# Mutations in a minibinder against a DUF4219 domain-containing protein

The binder covers an extended strand, a lysine-rich helical face and neighboring loops of its target, a DUF4219 domain-containing protein from Mesangiospermae. All structures and binding outcomes described here are computed, and none has been tested by experiment.

Target sequence: MASNGIIPFQVSMLNNINYENWSIKMKALLEVQDIWEMVEKGYNESQDESNLSQAEKDSLRDSRKRDKKALYLIFQGLDDEAFEKISNVKSAKVARKKLQTSYNGAEQVKKVHLQILRGEFEALHMK

Starting sequence of the 86-residue minibinder: SEYRFKLKAELEDDNGNEYLLEIHIIIKDGVVTIGKPVLYLPDGVTEAPVLVLEIIIKRDGNEYEIEIFIDINDELWEIEIEIELN

Structure prediction before any mutation:
């Protein structure tokens, strides 16, 4: 029995003047699919799984799958211009935050730049 | 060969809350392993909540670029780490 990860619903398209309404509709869709949690709260990603129990690994795989589904649905609502703003994003929460910044202008991603040269350390404070 | 880094960064959010972010990085034979980032209150001992949302690792020869997206109290941070080995 094959699992269908594609949503049969028509997803409304984001444009420059409908961000607020689009986001409300997208939230509702993600809630219907039981994956809004991935967008609202995110999940704790790990690059080093060597110390994870099997239960923790299974939970991480489930989180990654739900996150990819949420991200896919968000992508389906984007035209090419909007998609290019977040094409490198791997997390649904980061995708939503970046779209909010681009179309709402209310928040910015805070950046910290650290550089290590031959054992030297340099940190830049940013708000 | 194996290189080990313990990085610390002082962060201040929009509400004036201060944190110390600690990240352990191991580079062994060109392969990067990043330990779970830990967020501390200014005392350097008390852990504060943090989510690691994305980890992106790029390598160009002896130069490594690591981008980590974290969430602290629903504020998104991009931590960019550049490492140049001899």
């Amino acid at each position: 029995m094959a699992s269908n990860g594609i949503i049969p619903f028509q997803v409304s398209m984001l444009n420059n003047i409908n961000y607020e309404n689009w986001s409300i509709k997208m939230k509702a869709l993600l809630e219907v699919q039981d994956i809004w949690e991935m967008v609202e709260k995110g999940y704790n990603e790990s690059q080093d799984e060597s110390n994870l129990s099997q239960a923790e690994k299974d939970s991480l795989r489930d989180s990654r799958k739900r996150d990819k589904k949420a991200l896919y649905l968000i992508f389906q609502g984007l035209d090419d211009e909007a998609f290019e703003k977040i094409s490198n994003v791997k997390s649904a929460k980061v995708a939503r935050k970046k779209l909010q910044t681009s179309y709402n202008g209310a928040e910015q991603v805070k950046k910290v730049h650290l550089q290590i040269l031959r054992g030297e350390f340099e940190a830049l404070h940013m708000k | 060969s194996e290189y080990r880094f313990k990085l610390k960064a002082e962060l201040e959010d929009d509400n004036g809350n201060e944190y110390l972010l600690e990240i352990h990085i191991i580079i062994k034979d060109g392969v990067v392993t990043i330990g779970k980032p830990v967020l501390y209150l200014p005392d350097g001992v008390t852990e504060a909540p943090v989510l690691v949302l994305e980890i992106i690792i790029k390598r160009d020869g002896n130069e490594y670029e690591i981008e980590i997206f974290i969430d602290i109290n629903d504020e998104l941070w991009e931590i960019e780490i550049e490492i140049e080995l001899n």

In the starting model, binder strand 7 pairs with the target backbone from K110 to R118, with strand 1 packing alongside. Binder strands 5 and 6 meet the target helix around K93 and V94, and strand 5 also follows the target loop containing N44 and Q47.

## F5W

With F5W, the design is predicted to bind far better than the start and becomes the best design so far. In strand 1, phenylalanine rests against target I116. Tryptophan keeps that contact and adds a hydrogen bond to the backbone of target G119, while binder E82 gains one to target Q115. The indole ring plausibly helps by offering both a broader nonpolar surface and a hydrogen-bond donor.

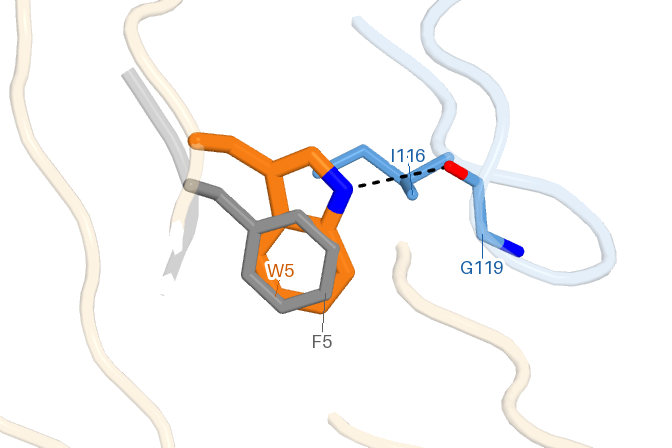
F5W beside target I116 and G119, with the old side chain in gray, the new one in orange and target residues in blue. These views use one predicted model apiece and draw its polar contacts as dashes; the text goes by what most predictions agree on, which may be fewer bonds.

## V52R

Adding V52R gives a design that is inferior by the score, so valine stays. This strand 5 position uses its backbone to bond with target N44 and E45. Arginine preserves those bonds and adds another to the E45 backbone, but binder T33 and N86 lose their packing with target D48 and R118, respectively. These losses may outweigh the local gain.

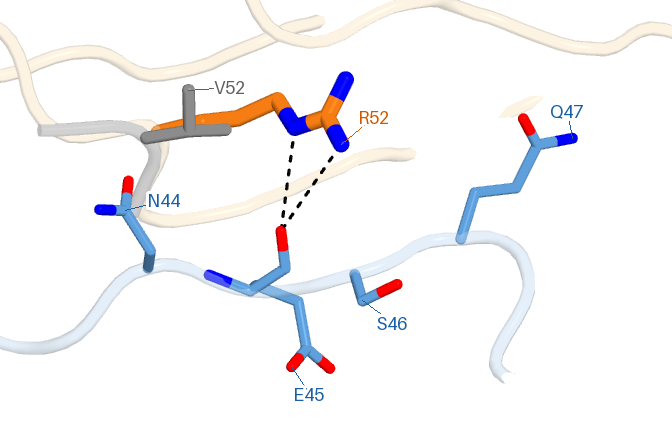
V52R with target N44, E45, S46 and Q47.

## E12W/I34S/W77Q

The combination E12W/I34S/W77Q is predicted to bind far worse and is discarded. Beforehand, binder E12 forms a salt bridge with target K127, I34 lies against target Q47, and W77 in strand 7 covers target K110 and V112. The variant cannot be placed reliably on the target, so its contacts are unknown and no single mutation can be blamed.

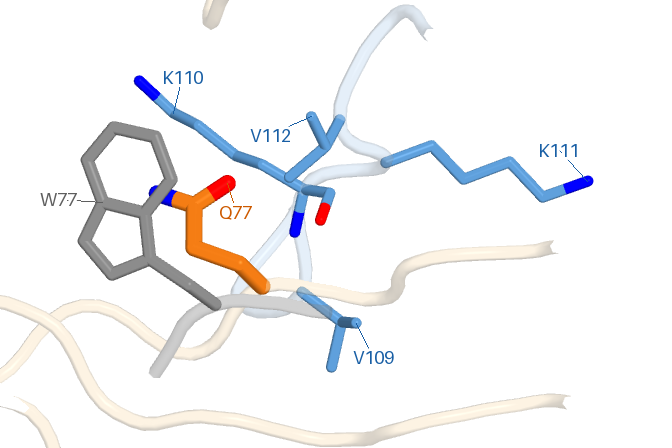
W77Q with target V109, K110, K111 and V112.

## I55K

I55K is far inferior by the score to the best design so far. Isoleucine in strand 5 sits against target S46 and Q47, whereas lysine only grazes Q47. Binder T33 and I57 also lose their packing against this target loop. A flexible, charged side chain seems a poor substitute for the branched hydrocarbon that supports the loop.

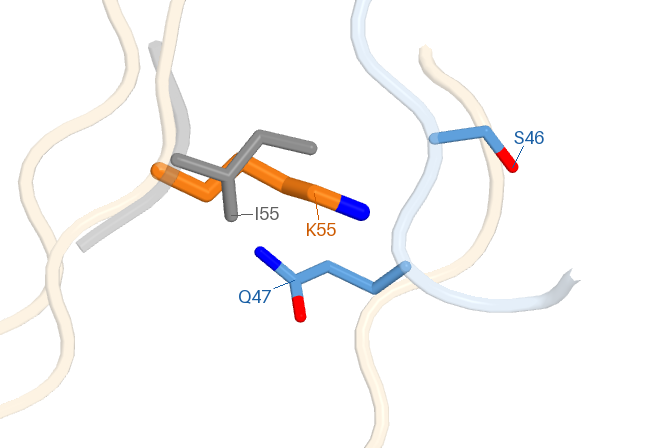
I55K beside target S46 and Q47.

## D71S

Predicted binding worsens with D71S, which is not kept. Aspartate in strand 6 forms a salt bridge with target K93, while serine makes only marginal contact with target K41 and K93. Removing a negative charge from beside these lysines is the likely cost.

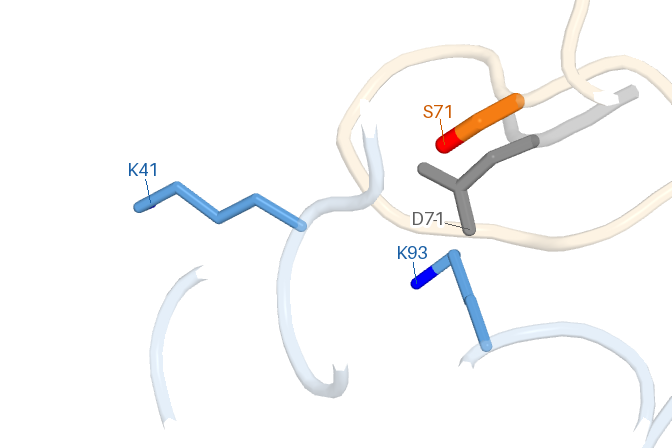
D71S with target K41 and K93.

## E12D

E12D leaves predicted binding about the same, and the best design so far retains glutamate. The shorter aspartate in strand 1 gives up the packing and salt bridge with target K127 and merely brushes target K110. The K127 interaction therefore appears to contribute little, as is common for exposed salt bridges.

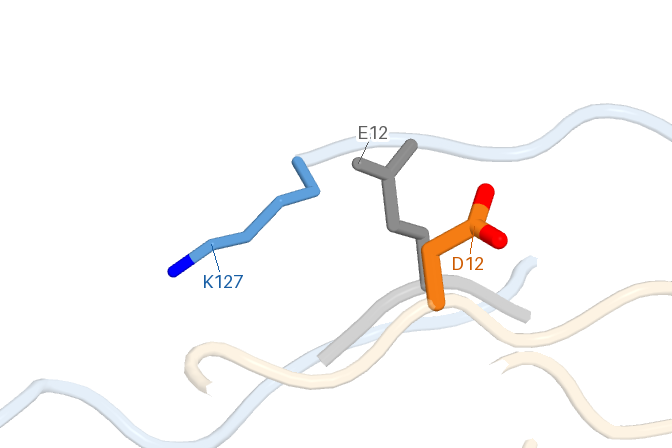
E12D with target K127.

## D74K

The charge reversal D74K is predicted to bind far worse. From a binder loop, aspartate forms salt bridges with target K93 and K97, along with a backbone hydrogen bond to K97. Lysine loses these and hardly reaches K97. Its positive charge is probably unwelcome beside the target lysines, and aspartate is retained.

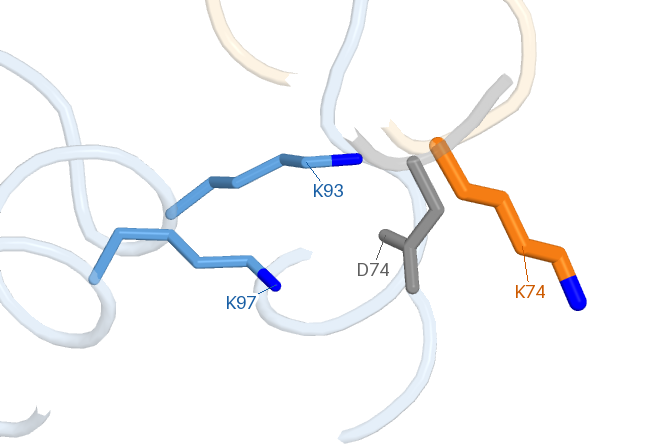
D74K beside target K93 and K97.

## K8D/L11F/D74P

By the score, K8D/L11F/D74P is far inferior, and none of its mutations is kept. In strand 1, position 8 remains at the fringe of the interface, while F11 gains packing against target M126. Proline at position 74 has no persistent target contact, forfeiting the salt bridges to K93 and K97. That loss is a plausible cause given D74K, although this design does not separate the mutations.

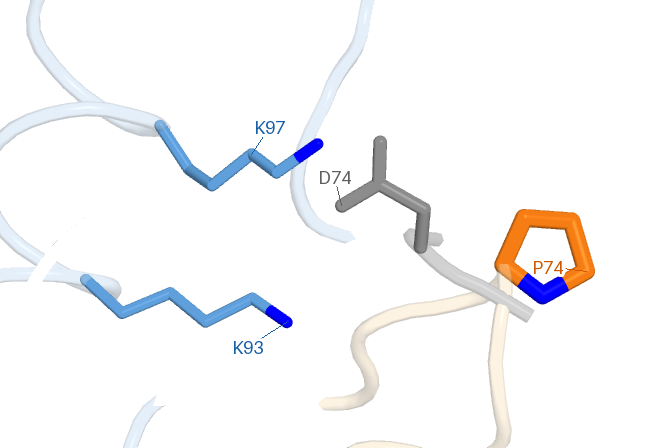
D74P with target K93 and K97.

## I34E

The I34E design is predicted to bind worse and is set aside. Isoleucine packs against target Q47 and bonds to it through the backbone, whereas glutamate makes no lasting contact. Neighboring binder residues V32 and T33 also let go of target Q47 and D48, suggesting that a nonpolar residue here helps seat this whole stretch against the loop.

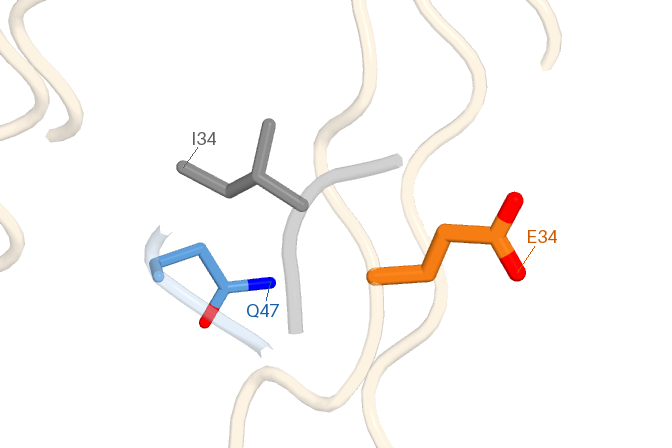
I34E with target Q47.

## D74G

D74G is far inferior by the score, so aspartate again stays. Glycine loses the salt bridges to target K93 and K97, leaving only a faint contact with K97. Since glycine carries no charge, repulsion alone cannot explain the results at this position. Lysine, proline and glycine all lack the carboxylate, and each may also alter the shape of the binder loop.

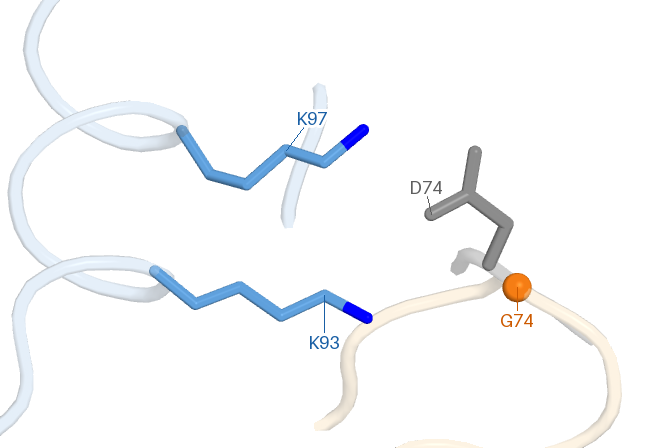
D74G beside target K93 and K97.

## E78R

With E78R, the binder is predicted to bind far worse, and the mutation is dropped. Glutamate in strand 7 pairs with the backbone of target K110 and V112 and lies against target K111. The arginine variant has no dependable modeled placement. A positive charge facing K111 may disrupt the strand pairing, but this is inferred from the earlier contacts alone.

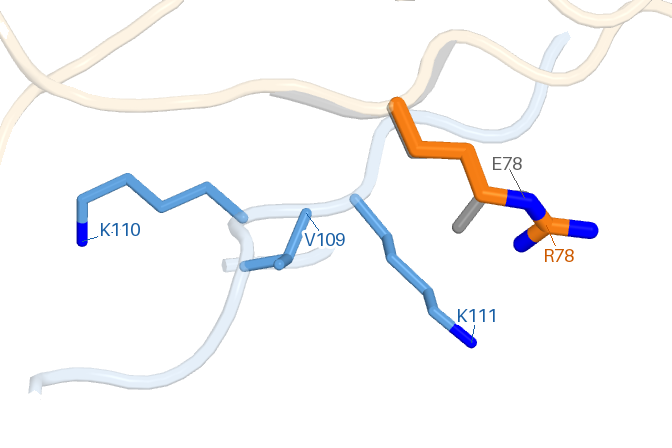
E78R laid onto the earlier design's pose, with target V109, K110 and K111.

## D14N/E75D/L76M

D14N/E75D/L76M is predicted to bind better, and these mutations join F5W in the best design so far. Previously, binder D14 and E75 both sit near the like-charged target E107. Now the neutral N14, in a loop, hydrogen-bonds to E107, and D75 in strand 7 takes over from D14 as the salt-bridge partner of target K110.

Methionine keeps leucine's backbone pairing with target K110 and its packing against V94, K97 and V109, and also reaches K93. Binder F69 gains contact with target V109, although D74 loses its bonds to target K97. Reduced repulsion and fuller packing could both contribute, but their shares cannot be separated.

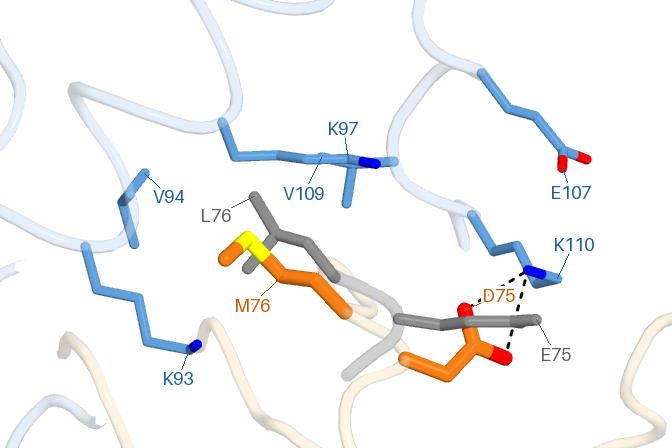
L76M and E75D with target K93, V94, K97, E107, V109 and K110.

## V52H/I83W/L85E

Against the updated best design so far, V52H/I83W/L85E is far inferior by the score and is not kept. Before mutation, binder V52 bonds through its backbone to target N44 and E45, I83 packs against target I116, and L85 has no stable target partner. The variant's position on the target is uncertain. Tryptophan might crowd the paired strands, but either of the other mutations could be responsible.

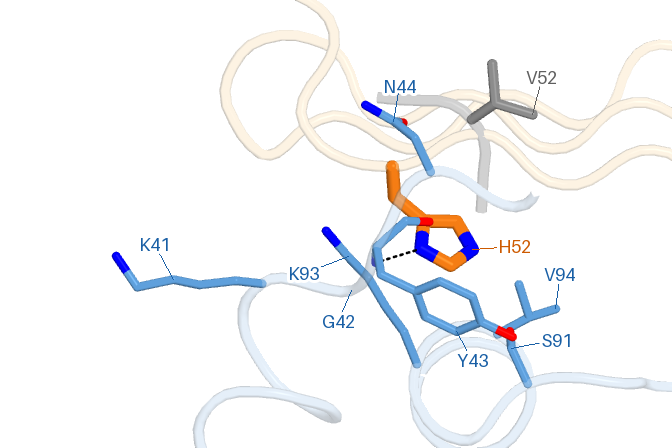
V52H with target K41, G42, Y43, N44, S91, K93 and V94.

## W5L/I55Q/E80F

Predicted binding is far worse for W5L/I55Q/E80F, which is also discarded. Binder L5 still touches target I116, and F80 maintains the strand pairing while adding packing against target H113. Q55, however, loses isoleucine's packing with target Q47 and its backbone hydrogen bond to target K90, and binder I34 and I57 stop packing against Q47. The resemblance to I55K implicates position 55, without excluding the other mutations.

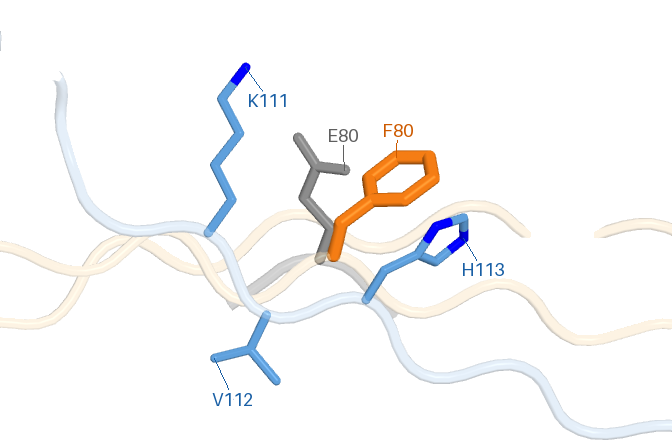
E80F beside target K111, V112 and H113.

## W5F

The reversion W5F is predicted to bind worse, so tryptophan remains. In this background both rings pack against target I116, and neither hydrogen-bonds to G119. The contacts thus do not explain the difference, though the result agrees with F5W and suggests that ring size matters even without that bond.

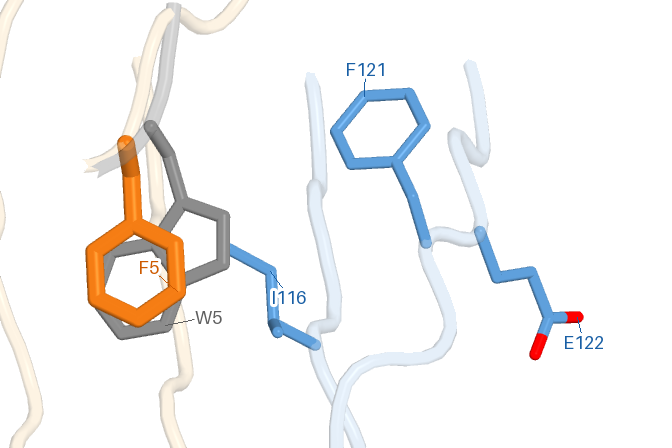
W5F with target I116, F121 and E122.

## L85H

L85H is inferior by the score and is not adopted. Neither leucine nor histidine holds a consistent target contact from this loop position near the binder's C-terminus. Elsewhere, binder I55 gains packing against target S46, which offers no evident reason for the decline.

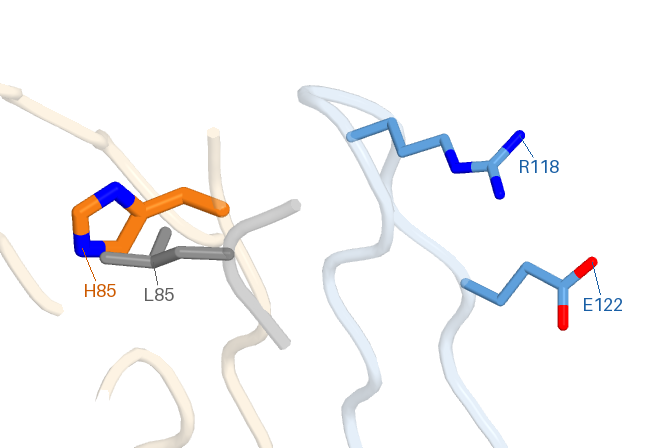
L85H with target R118 and E122.

## F5W/D14N/E75D/L76M and the target's preferences

The best design overall carries F5W/D14N/E75D/L76M. It is predicted to bind far better than the start, and its interface is modeled with confidence.

Final sequence: SEYRWKLKAELEDNNGNEYLLEIHIIIKDGVVTIGKPVLYLPDGVTEAPVLVLEIIIKRDGNEYEIEIFIDINDDMWEIEIEIELN

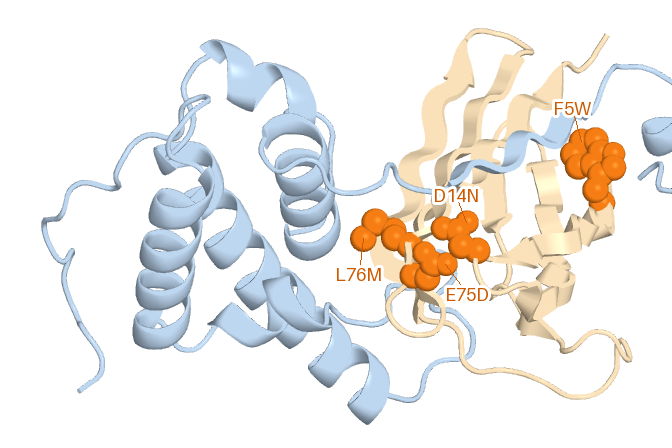
The final complex, with the target in pale blue, the binder in pale orange and side chains that differ from the start as orange spheres.

The predictions favor a binder whose residues 76 to 84 pair with the target backbone from K110 to R118. Nonpolar side chains at binder positions 5, 7, 9, 77, 79, 81 and 83 cover target V112, L114 and I116, with tryptophan preferred over phenylalanine at position 5. Binder L53, F69 and M76 pack around target V94, while the branched, nonpolar I34 and I55 support the target loop at Q47.

The predictions also favor acidic residues facing target lysines: binder D71 and D74 near K93, and E78 beside K111. Neutral N14 near target E107, acidic D75 near target K110 and flexible M76 are favored as a set. The changes to avoid, by these predictions, are removing the acid at binder position 71 or 74, placing a positive charge at 52, 55, 74 or 78, and exchanging the isoleucine at 34 or 55 for a charged side chain.